Researcher: How does a nanobody grip a surface where greasy side chains sit among acidic ones, covering the former without stranding the charges? The target is an SRPBCC family protein from Rhodobacterales.

Target sequence: MTSIAKFSAFAAGLLCATSAWPADFQVKRSLELPSSTPLVWQQIGDFCDIDDWHPKVSSCALKAMDGSLVRVLTTDTGEEVTQKRIAREEGLSYTYKTVSSSLPIEKFTATLSVQPGETLLIEWIANFSSDDPDMESVVVDDIEAGLSAIERILASR

Starting nanobody: QVKLQQSGGGLVQPGGSLRLSCAASESITGPNTMGWYRQAPGNQRELVATISSSGVTKYADSVKGRFTISRDNAKNTVYLQMNNLEPGDTAVYYCNLKVLDFWAPIKNYWGQGTQVTVSS

This is the structural model for those sequences.
Amino acid sequence: MTSIAKFSAFAAGLLCATSAWPADFQVKRSLELPSSTPLVWQQIGDFCDIDDWHPKVSSCALKAMDGSLVRVLTTDTGEEVTQKRIAREEGLSYTYKTVSSSLPIEKFTATLSVQPGETLLIEWIANFSSDDPDMESVVVDDIEAGLSAIERILASR
Amino acid sequence: QVKLQQSGGGLVQPGGSLRLSCAASESITGPNTMGWYRQAPGNQRELVATISSSGVTKYADSVKGRFTISRDNAKNTVYLQMNNLEPGDTAVYYCNLKVLDFWAPIKNYWGQGTQVTVSS
Repeated sequence: MTSIAKFSAFAAGLLCATSAWPADFQVKRSLELPSSTPLVWQQIGDFCDIDDWHPKVSSCALKAMDGSLVRVLTTDTGEEVTQKRIAREEGLSYTYKTVSSSLPIEKFTATLSVQPGETLLIEWIANFSSDDPDMESVVVDDIEAGLSAIERILASR
Repeated sequence: QVKLQQSGGGLVQPGGSLRLSCAASESITGPNTMGWYRQAPGNQRELVATISSSGVTKYADSVKGRFTISRDNAKNTVYLQMNNLEPGDTAVYYCNLKVLDFWAPIKNYWGQGTQVTVSS
């Protein structure tokens, strides 16, 4: 019994390592607002506006790096998070990636957008990899909290 | 600070069973993972089993089918049922709590360790 495992276990051990590799996730959440809601992107769409609306971000500083815009966020616990804007559609969206993080998240990118229509839709999409089974729920909780905070700010006029 | 208090362990013969318990000093809101790691003399600490706050489990290959991890969120306690124990399971077993927050560093808390000895 154990002798069979010595050779098949080596190959099976390598195949079992694939179950430990990071999984890919996409989290998509949206906030629907009346189409008459004014100045939505003007209030949330600058790269450092996040320190005005996100409850966990206490400050934001912009830097230019290799022709790209980078934000350095300071959290409410004093941690720094650095994110690079990698694309934008003026007045409508920006896409960013995390340069550094203390979480076991790999290849984190996200897009925040506003989509006009019969209603005005604010959408936040994140793509990432992780080998932690809880990481998807962590990202969901953060995105939902951010959208709720955006809703509160826009409603306060 | 969260503190982890372990109980259980001891000396058992091969084929026997033990149950380990680990209680956290307070409720943890938000995503977290509790688990067990073990360290035999001369070896690195290795994962045995983890269970997420949503109930997702992970086991080391060496213990699958023999060990079962569970948690009682009302008691802030994680349990490890160890069946069909082998001498190779002899180690100090450490409880771990890993707290996840998107905007903060991962926080790890460790219990004091519980000796498990499997010896004829």

Modeller: All structures and binding changes here are computed, and none has been checked by measurement. Numbering is sequential along each chain, without an antibody scheme.

Researcher: The starting nanobody is our template, the best design so far. Its Lys98 forms a salt bridge with target Asp132, and its Phe102 lies against target Leu103, Ile105, Phe108, Val138, Val139 and Asp142. What do K98Q and F102L do together?

Modeller: The predicted effect is negative, with no reliable pose. Losing either the charge or the ring could be responsible.

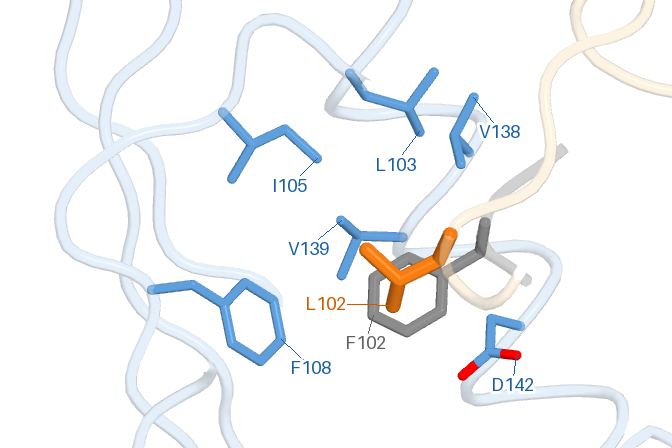
F102L near target Ile105, Phe108 and Val138, with the old side chain gray, the new one orange and target residues blue. In every panel, a dashed line is a polar contact in that particular model; only those that persist from model to model count as bonds in the text.

Researcher: What about S53R, L100G and I106A? Binder Ser53 grazes target Asp134, Leu100 rests on target Asp134 and Val138, and Ile106 on target Leu103 and Pro104.

Modeller: Their predicted effect is negative, and the pose is uncertain. Trimming two hydrophobic side chains probably sacrifices packing, though the arginine may also contribute.

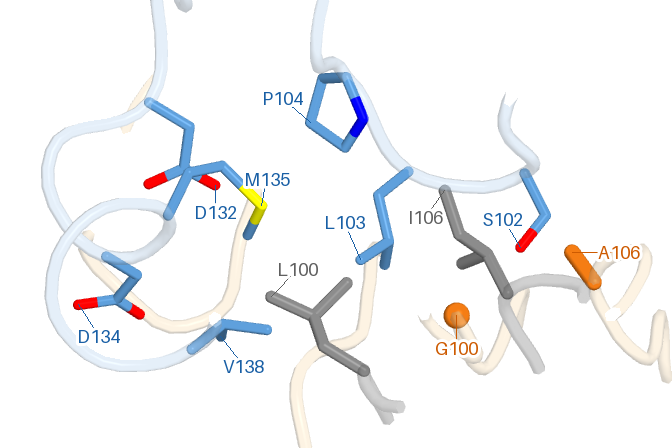
L100G and I106A near target Leu103, Pro104, Asp134 and Val138.

Researcher: And F102L alone, replacing the ring that lies against the target's hydrophobic patch?

Modeller: It has a negative predicted effect by itself, again without a dependable pose. Leucine is hydrophobic too, but probably cannot cover as much as the broad ring.

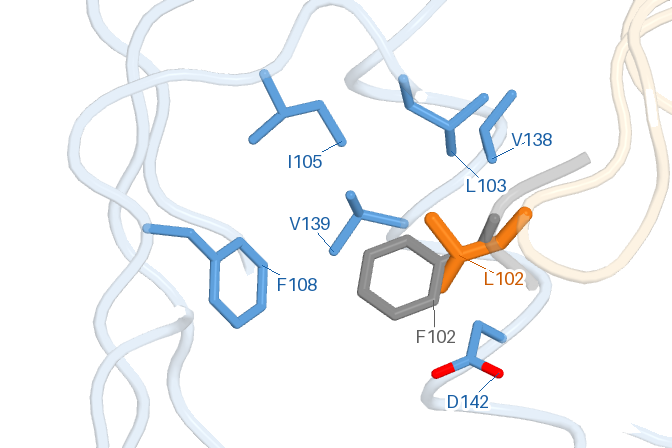
F102L beside target Leu103, Ile105, Phe108 and Val139.

Researcher: In CDR1, Thr33 hydrogen-bonds to target Asp134. How does T33E fare?

Modeller: The predicted effect is positive, so this becomes the template. Yet Glu33 puts a like charge near target Asp134, and binder Phe102 loses touch with target Leu103. The contacts do not explain the gain.

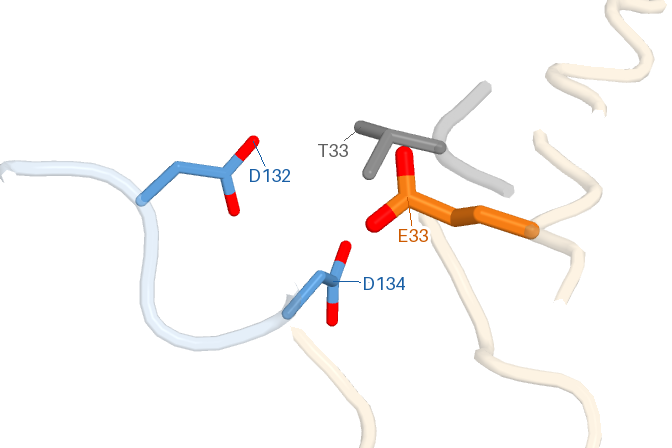
T33E near target Asp132 and Asp134.

Researcher: Take S52N, D101E and F102L. Binder Ser52 now brushes target Asp134, Asp101 pairs with target Lys56, and Phe102 covers the hydrophobic patch.

Modeller: This design has a strongly negative predicted effect and no trustworthy pose. F102L is a suspect, given its result alone, but the longer glutamate might also misplace the salt bridge.

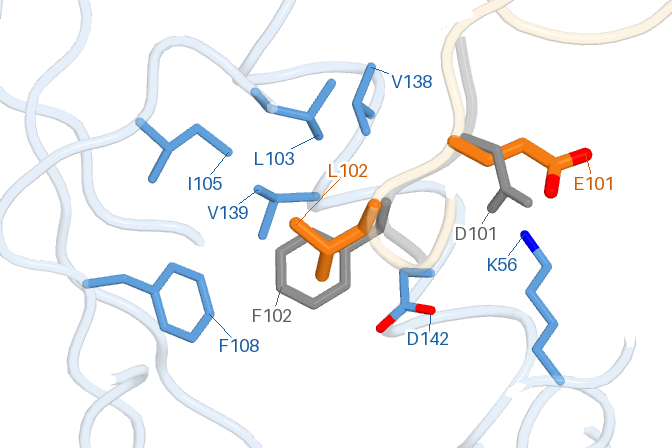
F102L and D101E with target Lys56, Ile105, Phe108 and Val138.

Researcher: What of K58N, K98R and V99L? Of these binder residues, only Lys98 has a steady partner, target Asp132.

Modeller: The predicted effect is strongly negative. With no credible pose, the three mutations are hard to disentangle.

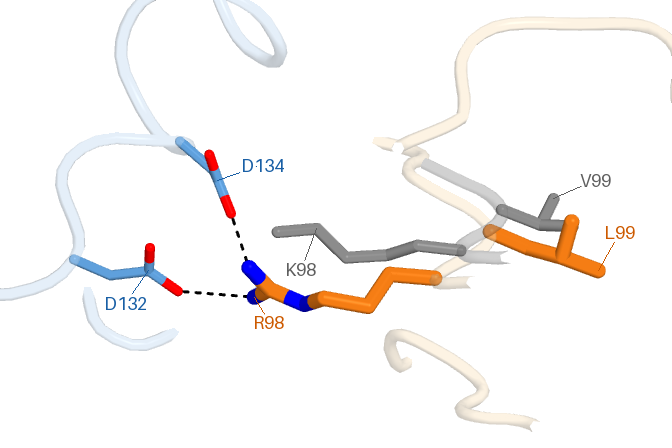
K98R and V99L near target Asp132 and Asp134.

Researcher: Does K98R alone, at that bridge to target Asp132, behave differently?

Modeller: No, its predicted effect is also strongly negative, and the pose is unresolved. Arginine keeps the charge, so its larger, flatter tip may be a poor fit in this template.

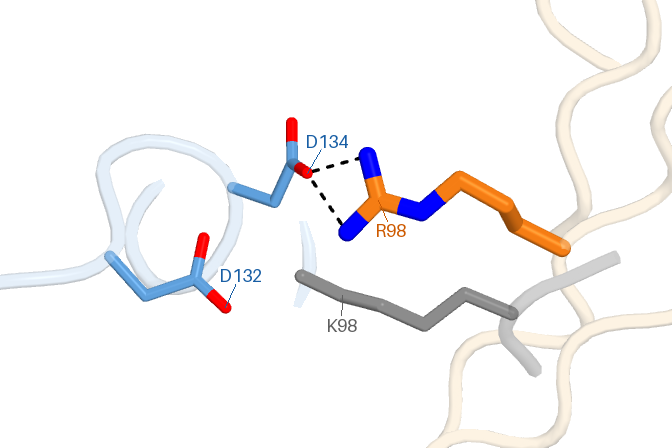
K98R beside target Asp132 and Asp134.

Researcher: And K98V, putting a short, neutral side chain opposite the same aspartate?

Modeller: Another large negative effect is predicted, with no settled pose. Valine cannot form the salt bridge, which plausibly matters on this acidic loop.

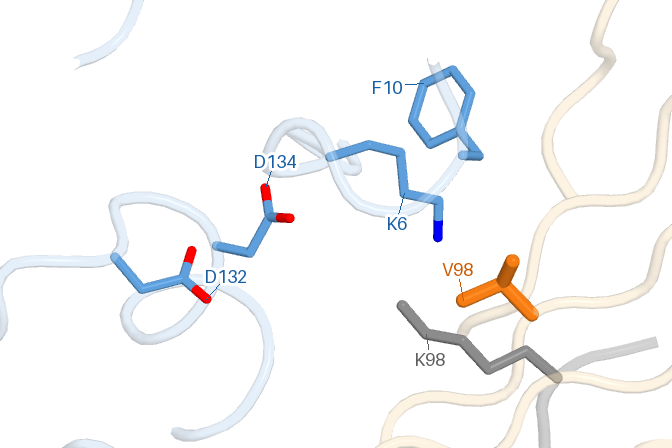
K98V with target Lys6, Phe10, Asp132 and Asp134.

Researcher: Consider E33V with K58R. Binder Glu33 sits near target Asp134, while Lys58 in CDR2 has no lasting contact.

Modeller: Together they have a positive predicted effect and enter the template. Val33 just reaches target Asp134, Arg58 grazes target Pro133, and binder Pro31 leaves target Val138. Relief of charge repulsion could help, but glutamate outperformed threonine here, and neither mutation is isolated.

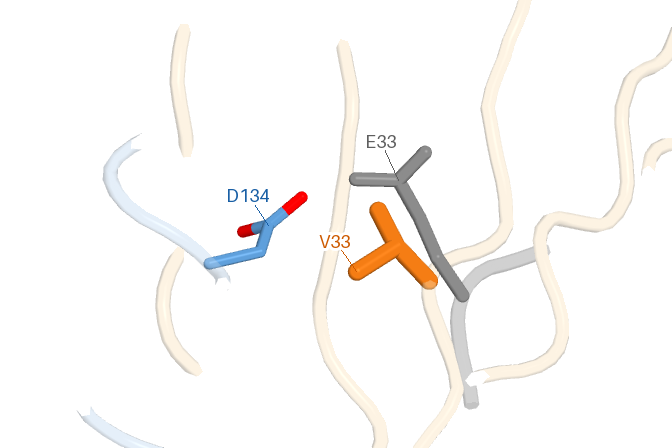
E33V beside target Asp134.

Researcher: How does F102L fare on this template, where the ring meets target Ile105, Phe108, Val138, Val139 and Asp142?

Modeller: The predicted effect is negative and large. Leu102 keeps the helix contacts but misses target Ile105 and Phe108. Binder Trp103 picks up target Gln83, but binder Lys98, Leu100 and Pro105 lose target Asp132, Asp134 and Ser102, respectively. The ring seems to seat the whole CDR3 loop.

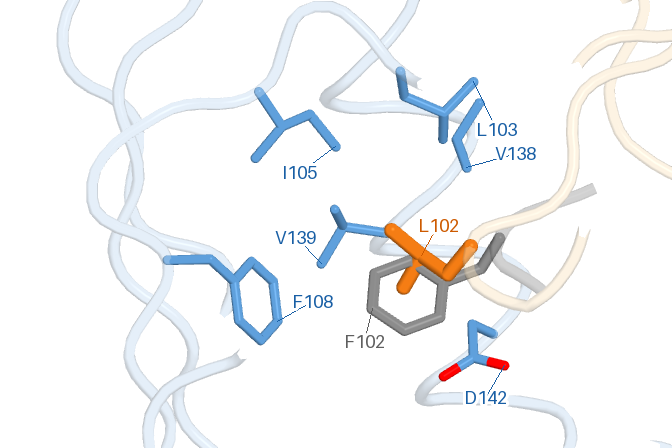
F102L among target Ile105, Phe108, Val138, Val139 and Asp142.

Researcher: What about R58S, K98L and L100Q? Binder Arg58 skims target Pro133, Lys98 now bridges target Asp132 and Asp134, and Leu100 lies on target Asp134 and Val138.

Modeller: The effect is predicted to be strongly negative, and no firm pose emerges. The design gives up positive charges and makes a hydrophobic contact polar, any of which could hurt.

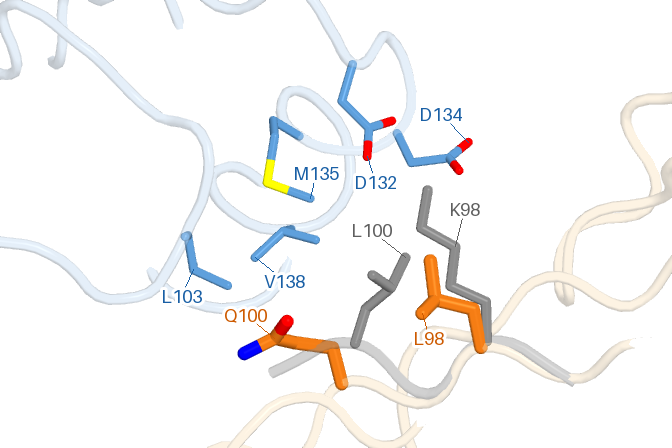
L100Q and K98L laid onto the earlier design's pose, near target Asp132, Asp134 and Val138.

Researcher: And R58H with D101M, changing the light contact with target Pro133 and the salt bridge to target Lys56?

Modeller: A strongly negative effect is predicted, without a convincing pose. Methionine cannot pair with lysine, a plausible cause, although the histidine may share the blame.

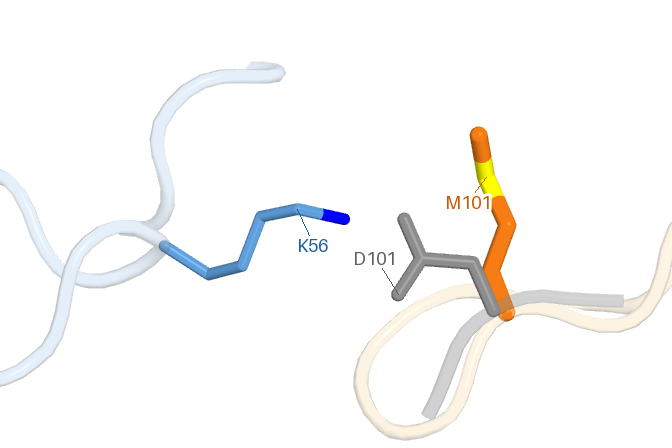
D101M laid onto the earlier design's pose beside target Lys56.

Researcher: Take S53N, V56T and K98R. Binder Ser53 and Val56 have no steady contacts here, while Lys98 bridges target Asp132 and Asp134.

Modeller: The predicted effect is positive, and all three carry forward. Arg98 keeps both bridges, while Asn53 and Thr56 find no regular partner. K98R fared badly when the binder had Glu33 and Lys58, so its value seems to depend on its surroundings. No single mutation can take the credit.

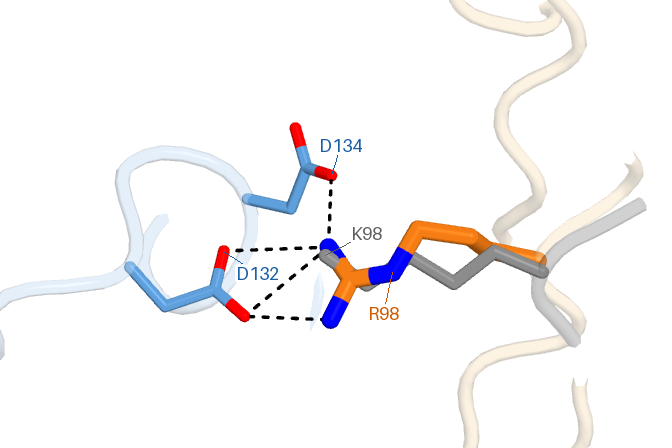
K98R with target Asp132 and Asp134.

Researcher: What about R58T, R98H and P105K? Binder Arg58 now lies against target Pro133, hydrogen-bonds to its backbone and pairs with target Asp134. Arg98 bridges both aspartates, and Pro105 rests on target Glu79 and Ser102.

Modeller: Their predicted effect is strongly negative, leaving the pose in doubt. Threonine and a mostly neutral histidine probably cannot replace the salt bridges, and losing proline may loosen CDR3.

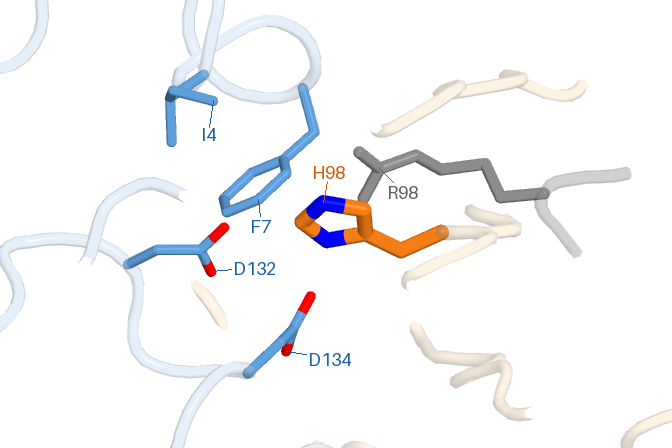
R98H with target Ile4, Phe7, Asp132 and Asp134.

Researcher: Binder Ile106 nestles against target Leu103, Pro104 and Met135. What does I106M do?

Modeller: The predicted effect is negative. Met106 only brushes target Leu103. Binder Leu100 shifts from target Asp134 to Met135, Pro31 regains target Val138, and Trp103 gains a hydrogen bond to target His54, apparently without compensating. Branched isoleucine probably fits better than flexible methionine.

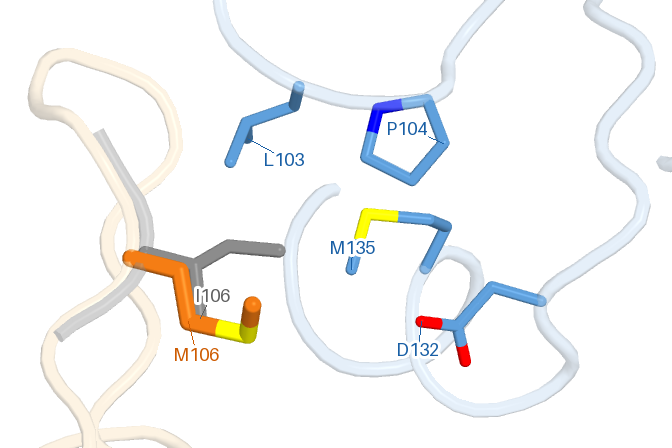
I106M beside target Leu103, Pro104 and Met135.

Researcher: In CDR1, Pro31 rests on target Asp141. What about P31V?

Modeller: It has a positive predicted effect and is kept. Val31 holds on to target Asp141 and adds Ser137, so slightly broader coverage of the helix may explain the gain.

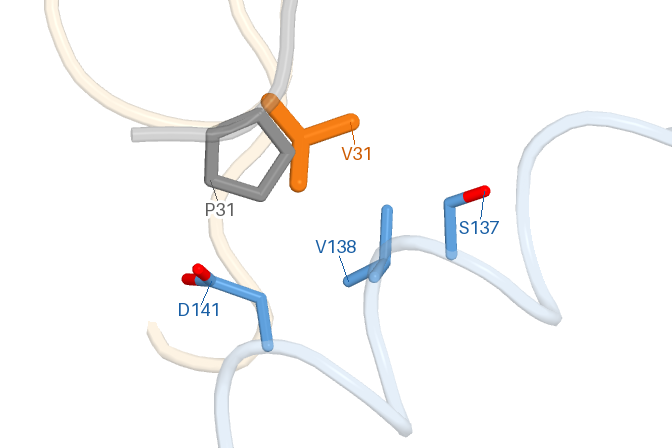
P31V near target Ser137, Val138 and Asp141.

Researcher: Which design is best overall?

Modeller: That one, carrying P31V, T33V, S53N, V56T, K58R and K98R relative to the start. Its interface is modelled with confidence, and the overall predicted effect is strongly positive.

Final nanobody: QVKLQQSGGGLVQPGGSLRLSCAASESITGVNVMGWYRQAPGNQRELVATISNSGTTRYADSVKGRFTISRDNAKNTVYLQMNNLEPGDTAVYYCNLRVLDFWAPIKNYWGQGTQVTVSS

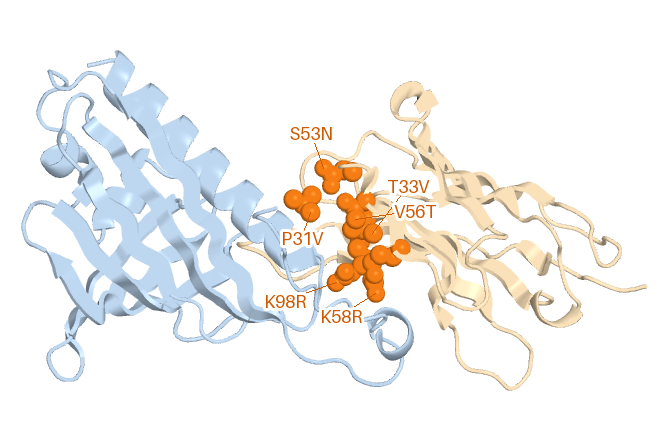
The whole final complex, with the target pale blue, the binder pale orange and side chains that differ from the start as orange spheres.

Researcher: So what does this target want from a binder?

Modeller: The predictions favor a hydrophobic CDR3 flanked by complementary charges. Binder Phe102 spans target Ile105, Phe108 and the helix around Val138, with the clearest evidence for its importance. Binder Trp103, never mutated, lies among target His54, Lys56, Val57, Leu73, Thr75 and Val81 and hydrogen-bonds to target Asp142. Leu100, Pro105 and Ile106 complete the loop's packing.

Binder position 98 favors a positive charge facing target Asp132 and Asp134, with lysine or arginine preferred according to context. Binder Asp101 pairs with target Lys56, though it was only changed alongside other residues. At the rim, the predictions favor Val31 against the target's helix, while Arg58 on target Pro133 has less direct support. They argue against leucine at 102, methionine at 106 and a neutral side chain at 98.